Designing a nanobody against a bacterial cupin

The surface this nanobody covers is a stretch of beta strands and bordering loops on a bacterial cupin. Aromatic and aliphatic side chains lie along the strands, with acidic and basic residues among and around them.

Target sequence: MDTTTVVPAVPSVPSVAFLADAATADLPPASPKPTSTTGQQETTRTLWQSPDGLAEVGVWECDPGHFTATRDGYDEFCQVLAGSATIRTEGGEAVELRPGSTLAMPAGWRGTWEVHETLRKVYVLRTHKAGA

Starting nanobody: EVQLVESGGGLVQPGGSLRLSCTASGMISRMRYMGWYRQAPGNQRELAATIFSGGTTEYADSVKGRFTISRDKNTVYLQMNSLKPEDTAVYYCHLSLFSGSPDTVDYWGQGTQVTVSS

The two are predicted to dock like this:
């Protein structure tokens, strides 16, 4: 008489990804920003990527100047930690950014950035799966 | 500069199998995903399969259960089984990278012909 009951395993608890102060954290050496029209340098420190590769959290910094940007197939949520910029949606309005400013650029967004003072932001990216 | 090198296309009978491969070389920053799109004559390019950097996969409905995508570092594979004439197309390798996140950059292969014909 053999009665077998399988108890599901409890999934392991993932660790917290932690950065005590994103506003002052050291970032990797800067490199040329490909979409800059004014020769800006940028740098990124990734804090965390989700296991499925669809989400990312990090800190980004960029020199004063002008660049173009798109968000094809992913959303970005971010909060400005330092600096200032003007972001302009293609065919739309401008928004002024300063420390504390929080914005969402949904998938499909495109526009331009004019960075007035070295801009640092914490960001979260959410990649949408490609679909037919 | 990133280059994508595709191989594995060719002519096969219906019901046959082919395995495509694509290797990304050059300065590979953080990968977002790799995959395969296909384009038959007179049609728009459509997704066949994608594998995300974390291993999650996505397939077009028309190929589910017959195609399997897998990845080893910077090389992606597409195992195509039970091939049908409707699978005849040029297959393009696609690579998406984070390049100065939060920005991205996409690369496309030159394409490899798959022909399913008796």
């Amino acid at each position: 008489m053999d009665t077998t009951t399988v108890v599901p395993a409890v999934p392991s608890v993932p660790s917290v990804a932690f950065l005590a102060d994103a506003a002052t954290a050291d970032l990797p050496p800067a490199s040329p920003k490909p979409t800059s029209t004014t020769g800006q340098q940028e740098t990124t420190r990734t804090l965390w990527q989700s296991p499925d590769g669809l989400a990312e959290v990090g800190v980004w910094e960029c020199d004063p100047g002008h660049f173009t940007a798109t968000r094809d197939g992913y959303d970005e949520f971010c909060q400005v930690l330092a600096g200032s910029a003007t972001i302009r949606t293609e065919g739309g309005e401008a928004v002024e950014l300063r420390p504390g400013s929080t914005l969402a650029m949904p998938a499909g967004w495109r526009g331009t950035w004019e960075v007035h003072e070295t801009l640092r932001k914490v960001y979260v990216l959410r990649t949408h799966k490609a679909g037919a | 500069e990133v280059q994508l090198v595709e191989s594995g296309g060719g002519l096969v009978q219906p019901g046959g199998s082919l395995r495509l491969s694509c290797t990304a070389s050059g300065m590979i920053s953080r990968m977002r995903y790799m995959g395969w799109y296909r384009q038959a004559p007179g049609n728009q390019r459509e997704l066949a399969a994608t594998i995300f950097s974390g291993g999650t996969t996505e397939y077009a409905d028309s190929v589910k259960g017959r195609f399997t995508i897998s990845r080893d570092k910077n090389t992606v594979y597409l195992q195509m089984n039970s091939l049908k004439p409707e699978d005849t197309a040029v297959y393009y390798c696609h690579l998406s990278l984070f390049s100065g996140s939060p920005d991205t950059v996409d690369y496309w292969g030159q394409g490899t012909q798959v022909t399913v014909s008796s």

Every structure and binding effect here is a computer prediction, not a measurement. Residues are numbered sequentially along each chain, not by an antibody scheme. Each candidate adds mutations to the template, the best nanobody so far.

At the start, the binder's CDR3 loop sets P102 against target W60, E76, Y123 and L125, while its D103 pairs with target K33 and R71. CDR1 reaches target E56 through R30, and CDR2 lies by target D52, L54 and K129.

Q: What does T56V in CDR2 do?

A: The predicted effect is neutral, and the template stays. Threonine only grazes target D52 and K129, whereas the similarly sized, nonpolar valine rests against K129. Binder R32, F98 and S101 also pick up contacts, without any net advantage.

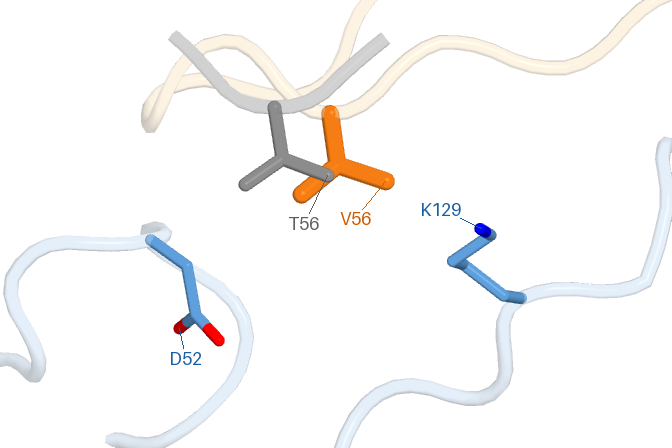
T56V beside target D52 and K129, with the old side chain gray, the new one orange and target residues blue. Each close-up shows one of several predicted models, with close polar atoms joined by dashes; the text goes by what most predictions agree on, which may be fewer bonds.

Q: How does S96N in CDR3 fare?

A: It is expected to make little difference and is not kept. Neither serine nor the larger asparagine makes lasting contact with the cupin.

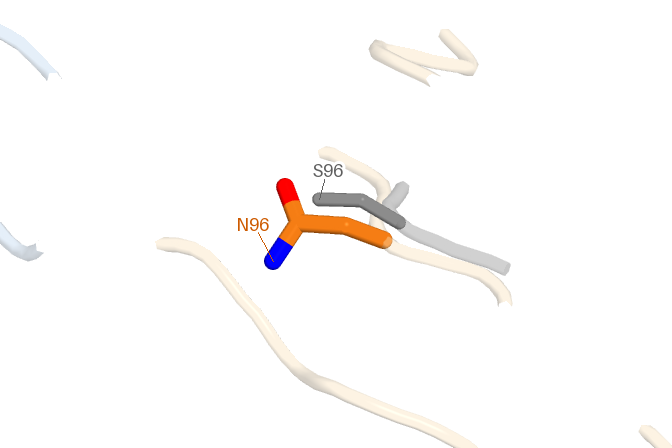
S96N, with no target residue near enough to draw.

Q: What about M31I in CDR1?

A: The prediction is again about level, so the template is unchanged. A flexible hydrophobic side chain becomes a branched one, and neither engages the target steadily.

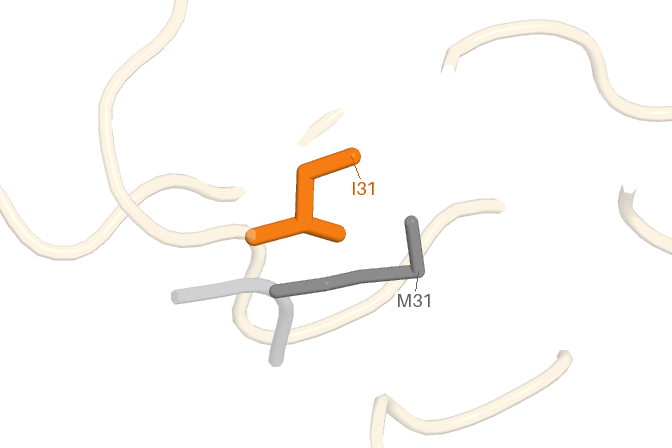
M31I, with no target residue within drawing range.

Q: What happens with R30K, F52L, G54S and F98L, spread over all three CDRs?

A: Together they are expected to hurt, and the candidate is dropped. In the template, R30 hydrogen-bonds to target T46 and forms a salt bridge with E56, while G54 shares a backbone hydrogen bond with target D52. Binder F52 lies against target L54 and K129, and binder F98 against target L125. The candidate cannot be placed reliably on the cupin. Losing two aromatic rings, arginine's bonding geometry or glycine's flexibility could each contribute.

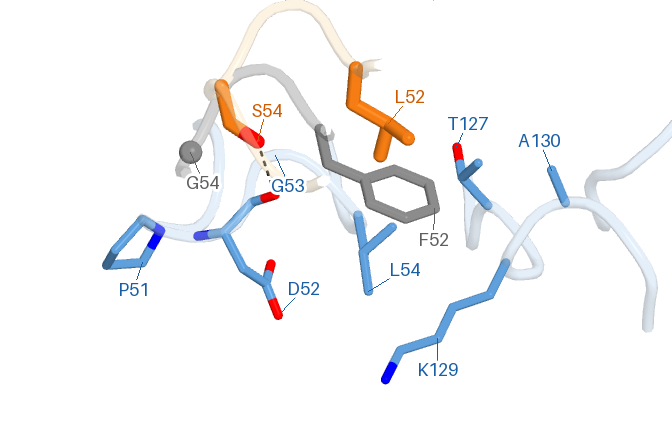
F52L and G54S near target D52, L54, T127 and K129.

Q: What is the effect of T56Y in CDR2?

A: The predicted effect is negative, so threonine stays. It only brushes target D52 and K129, and tyrosine leaves no dependable model of the complex. Since valine is tolerated, the ring's bulk is a plausible cause.

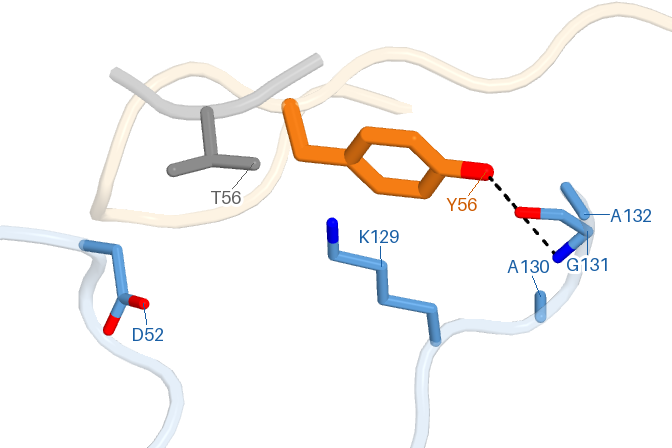
T56Y with target D52, K129 and A130 through A132.

Q: How does F52S in CDR2 compare?

A: Predicted binding is about the same, and the template keeps phenylalanine. Serine gives up the ring's packing against target L54 and K129, but touches target D52 and hydrogen-bonds to the backbone of P51 and D52. Binder E58 trades its contacts with target A130 for a salt bridge to K129, and binder S101 loses its backbone bond to target T44. The gains and losses appear to cancel.

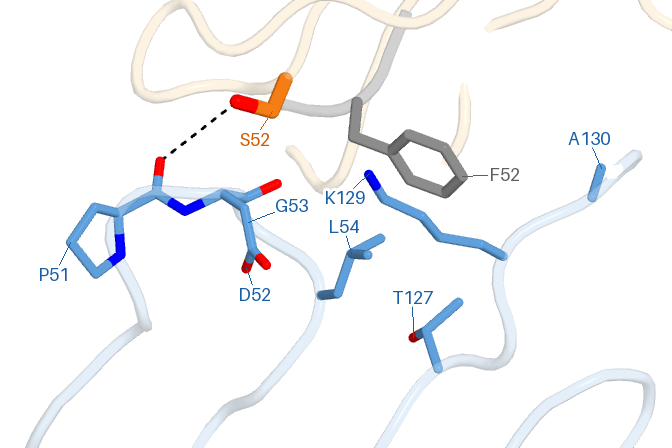
F52S among target P51, D52, L54 and K129.

Q: What follows from R30F in CDR1?

A: This mutation is expected to hurt and is discarded. Phenylalanine can supply neither arginine's hydrogen bond to target T46 nor its salt bridge to target E56. That loss is a likely explanation, though the candidate's placement is too uncertain to show what the ring does.

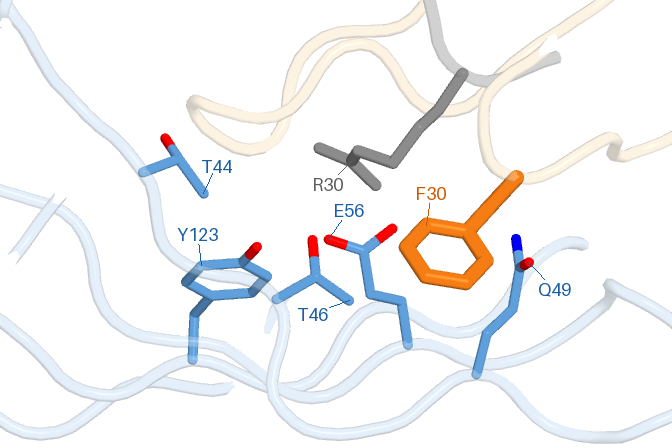
R30F near target T46, Q49, E56 and Y123.

Q: What do E58S in CDR2 and S96N, G100H and V105I in CDR3 do together?

A: Their predicted effect is positive, and this candidate becomes the template. Where glycine hardly reaches the cupin, H100 lies against target S31 and E42 and makes a backbone hydrogen bond to T44. Binder S58 still touches target A130, but lacks glutamate's hydrogen bond there and its packing against K129. Binder I105 just reaches target P34, N96 has no steady partner, and binder F98 gains contact with target Y74. The added CDR3 packing may explain the gain, but no single mutation can take the credit.

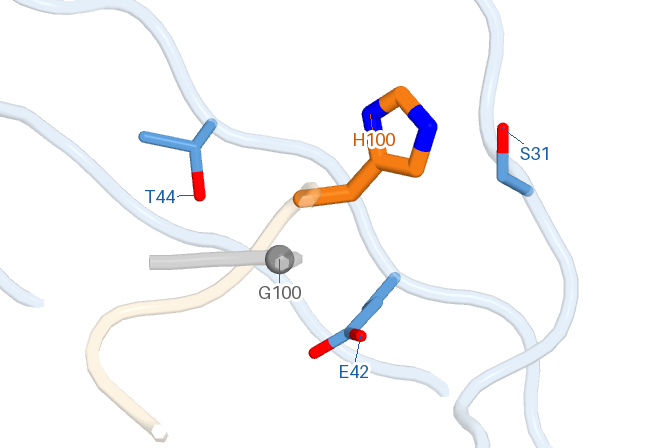
G100H beside target S31, E42 and T44.

Q: How does D103E in CDR3 turn out?

A: The predicted effect is strongly negative, so aspartate stays. D103 forms salt bridges with target K33 and R71, and glutamate yields no trustworthy bound structure. The charge is the same and the side chain only one carbon longer, which suggests that this site needs its carboxylate precisely placed.

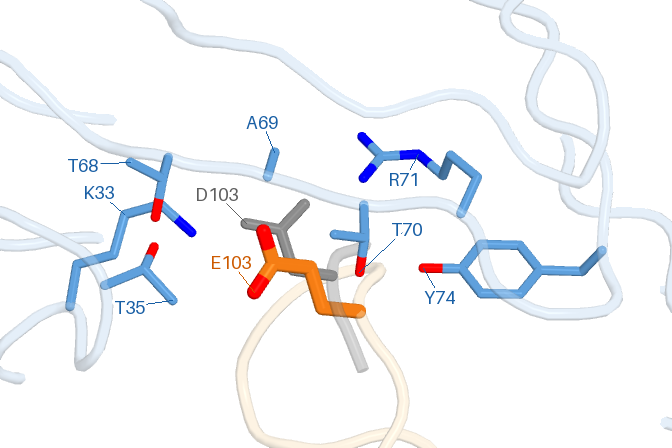
D103E near target K33, T35, R71 and Y74.

Q: What about G54R in CDR2?

A: It is expected to hurt badly and is not adopted. In this template, glycine skims the target loop at P51, D52 and G53. With arginine, no convincing arrangement emerges. There may be too little room for a long side chain, or the binder's turn may need glycine's backbone freedom.

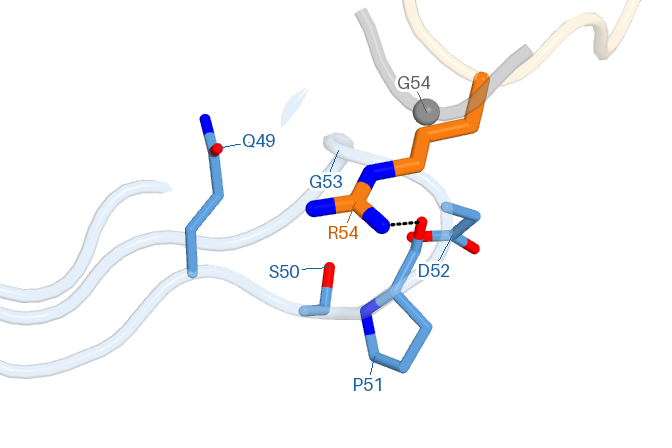
G54R alongside target Q49 through G53.

Q: What comes of R30K in CDR1 with F98M, D103G and I105H in CDR3?

A: A large negative effect is predicted, and the template stands. Before mutation, R30 bonds to target T46, Y123 and E56, F98 covers target Y74 and L125, D103 pairs with target K33 and R71, and I105 grazes target P34. The new contacts cannot be modelled with confidence. Glycine cannot form the salt bridges, but the other mutations may share the blame.

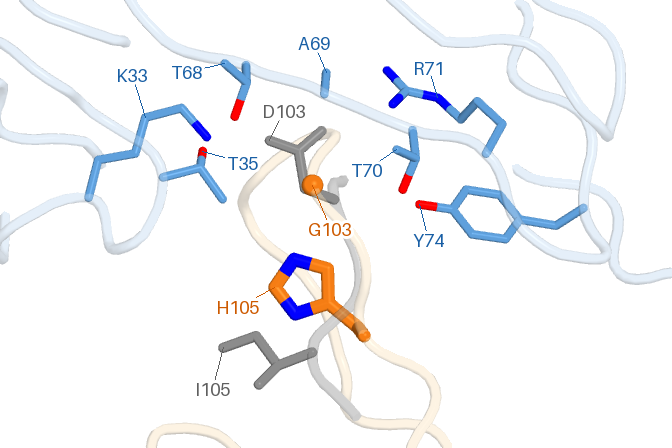
D103G and I105H with target K33, T35, R71 and Y74.

Q: And R30G, G54P, D103N and T104L, across the three CDRs?

A: This set is expected to hurt severely and is left behind. It removes the charges that pair with target E56, K33 and R71, puts rigid proline beside the target's D52 loop, and replaces the threonine resting on target Y74. With no reliable structure, these possible costs cannot be separated.

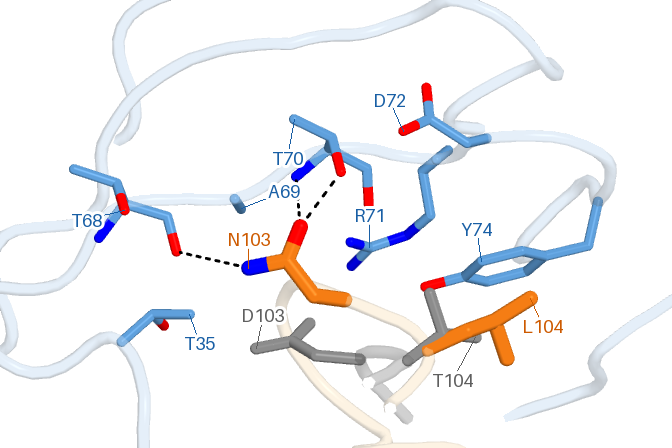
D103N and T104L near target T35, R71, D72 and Y74.

Q: What does Y33L in the binder's CDR1 do?

A: It is expected to help, and it joins the template. Neither tyrosine nor leucine touches the target steadily. Elsewhere, binder I105 settles against target P34, while binder D103 and D106 come near the like charges of target E76 and D72, respectively. These mixed changes do not clearly explain the gain, which may come indirectly from how the loops sit.

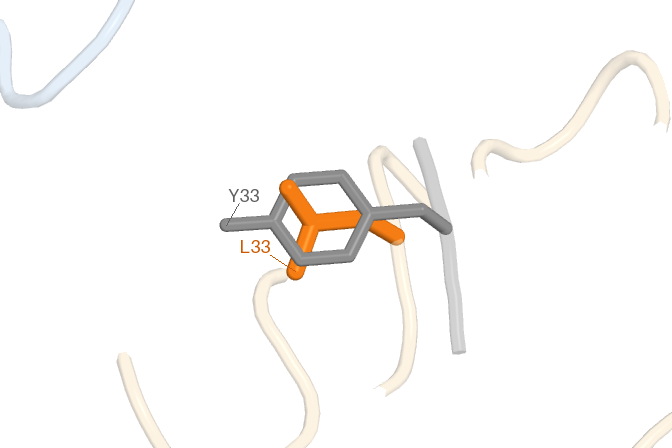
Y33L, with no target residue close enough to show.

Q: How does S101H in CDR3 fare?

A: Its predicted effect is strongly negative, so serine is retained. S101 hydrogen-bonds to target K33 and E42, and through its backbone to T44. The histidine candidate finds no well-defined position on the cupin, perhaps because a ring cannot fit where the small hydroxyl makes its bonds.

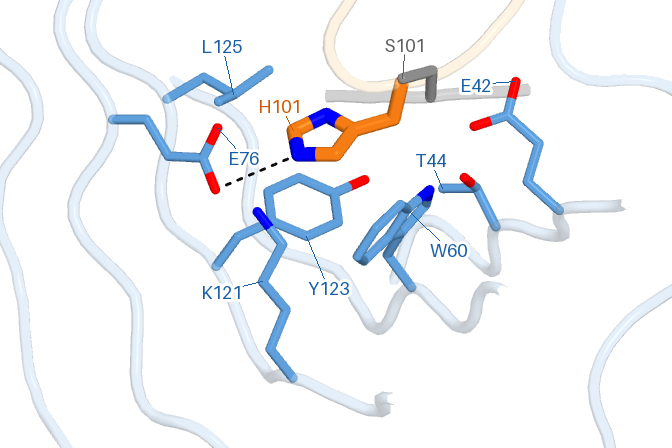
S101H among target E42, T44, W60, E76 and Y123.

Q: What is the result of T56D in CDR2?

A: The predicted effect is positive, and D56 is carried forward. Threonine by now rests against target K129, and aspartate keeps that contact while adding a salt bridge to the lysine. The pairing seems to outweigh both the nearby negative charge of target D52 and the loss of binder S58's contact with target A130.

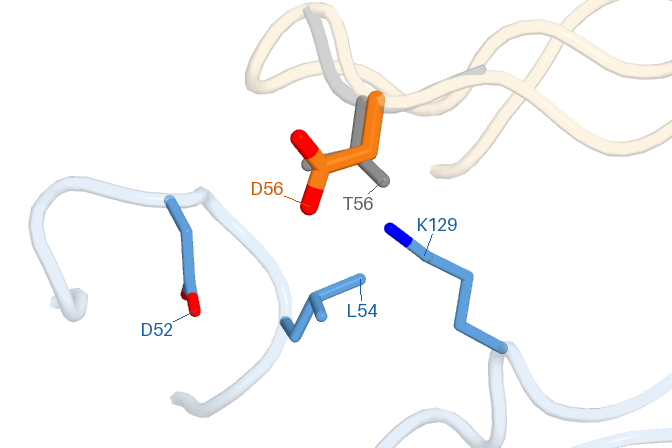
T56D beside target D52, L54 and K129.

Q: What does D56W do at the same position?

A: It is expected to hurt greatly, so aspartate remains. Tryptophan lies against target L54 and K129 and removes the like-charge pairing with target D52. However, the salt bridge goes, binder R32 loses its hydrogen bond to target T127, and binder D103 comes near acidic target E42. Taken with the tyrosine result, this suggests that large aromatics suit the position poorly even when they add packing.

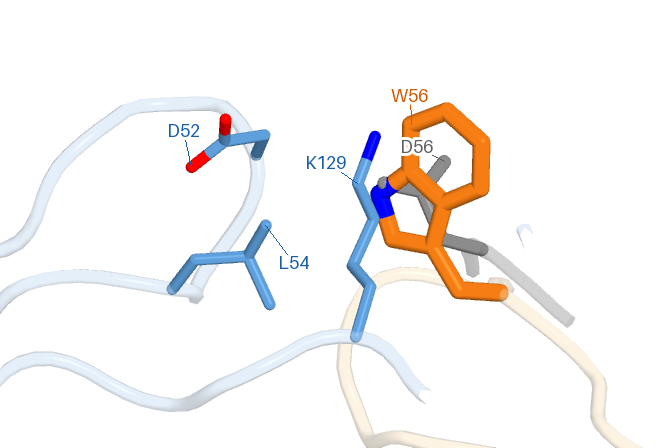
D56W beside target D52, L54 and K129.

Q: What happens with P102M in CDR3?

A: The predicted effect is large and negative, and proline stays. Methionine touches the same target residues, W60, E76, Y123 and L125, and keeps the backbone bond to Y74. The losses lie elsewhere: binder R30 and S101 lose hydrogen bonds to target Y123 and K33, respectively, and binder R32 no longer rests on target Y74. Proline's compact, rigid ring may hold the loop in a shape that lets those contacts form.

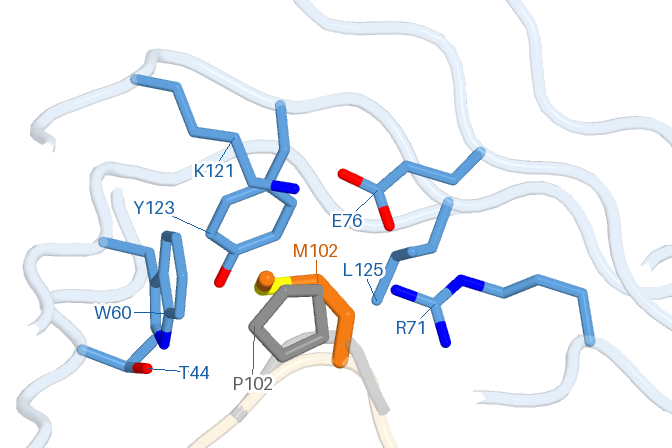
P102M among target W60, E76, Y123 and L125.

Q: How does Y59L in CDR2 compare?

A: No appreciable change is predicted, and the template keeps tyrosine. Neither side chain has a steady partner on the cupin.

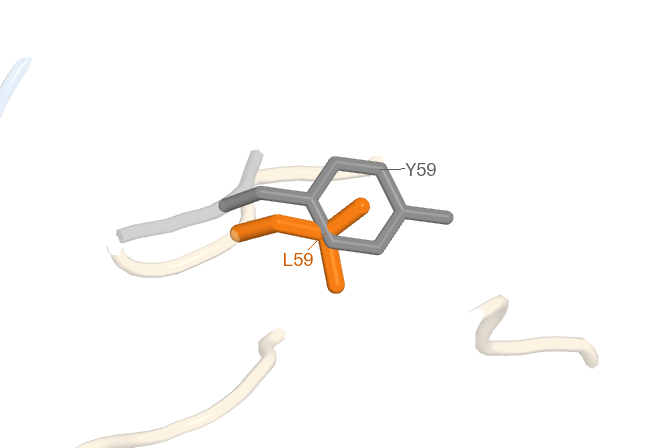
Y59L, with no target residue near enough to appear.

The best design overall carries Y33L, T56D, E58S, S96N, G100H and V105I. Their combined predicted effect relative to the start is strongly positive, and the interface is modelled with confidence.

Final nanobody: EVQLVESGGGLVQPGGSLRLSCTASGMISRMRLMGWYRQAPGNQRELAATIFSGGDTSYADSVKGRFTISRDKNTVYLQMNSLKPEDTAVYYCHLNLFSHSPDTIDYWGQGTQVTVSS

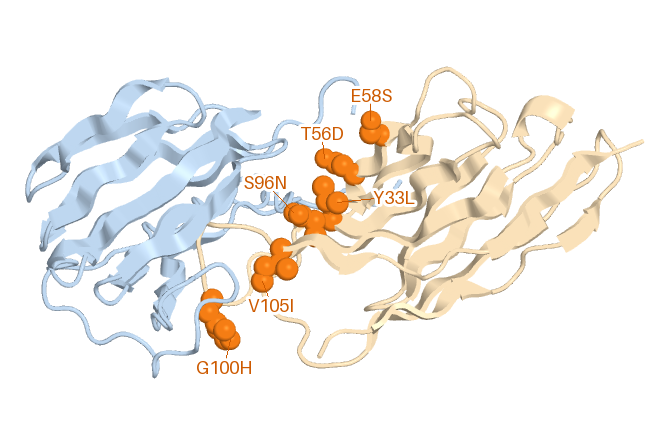
The whole final complex, with the target pale blue, the binder pale orange and side chains that differ from the start as orange spheres.

Against this cupin, the predictions favor a closely fitted CDR3. That means proline at 102 against target W60, Y123 and L125, a small hydroxyl at 101 for target K33 and E42, and a short acid at 103 for target K33 and R71. Around them, binder F98 and T104 cover target Y74, while binder H100 and I105 reach target S31 and P34, although none of these is tested alone.

Outside CDR3, the predictions favor arginine at binder 30 facing target E56, glycine at binder 54, and a small acid at binder 56 to pair with target K129. Binder R32, never varied, bonds to the target's D72 and G73 backbone and to T127. Binder position 52 accepts either phenylalanine's packing or serine's hydrogen bonds, and leucine is preferred to tyrosine at 33 despite making no steady contact. The mutations to avoid, all expected to weaken binding, put aromatics at binder 30 or 56, a long side chain at 54, or larger residues at 101, 102 and 103, even when the charge is preserved.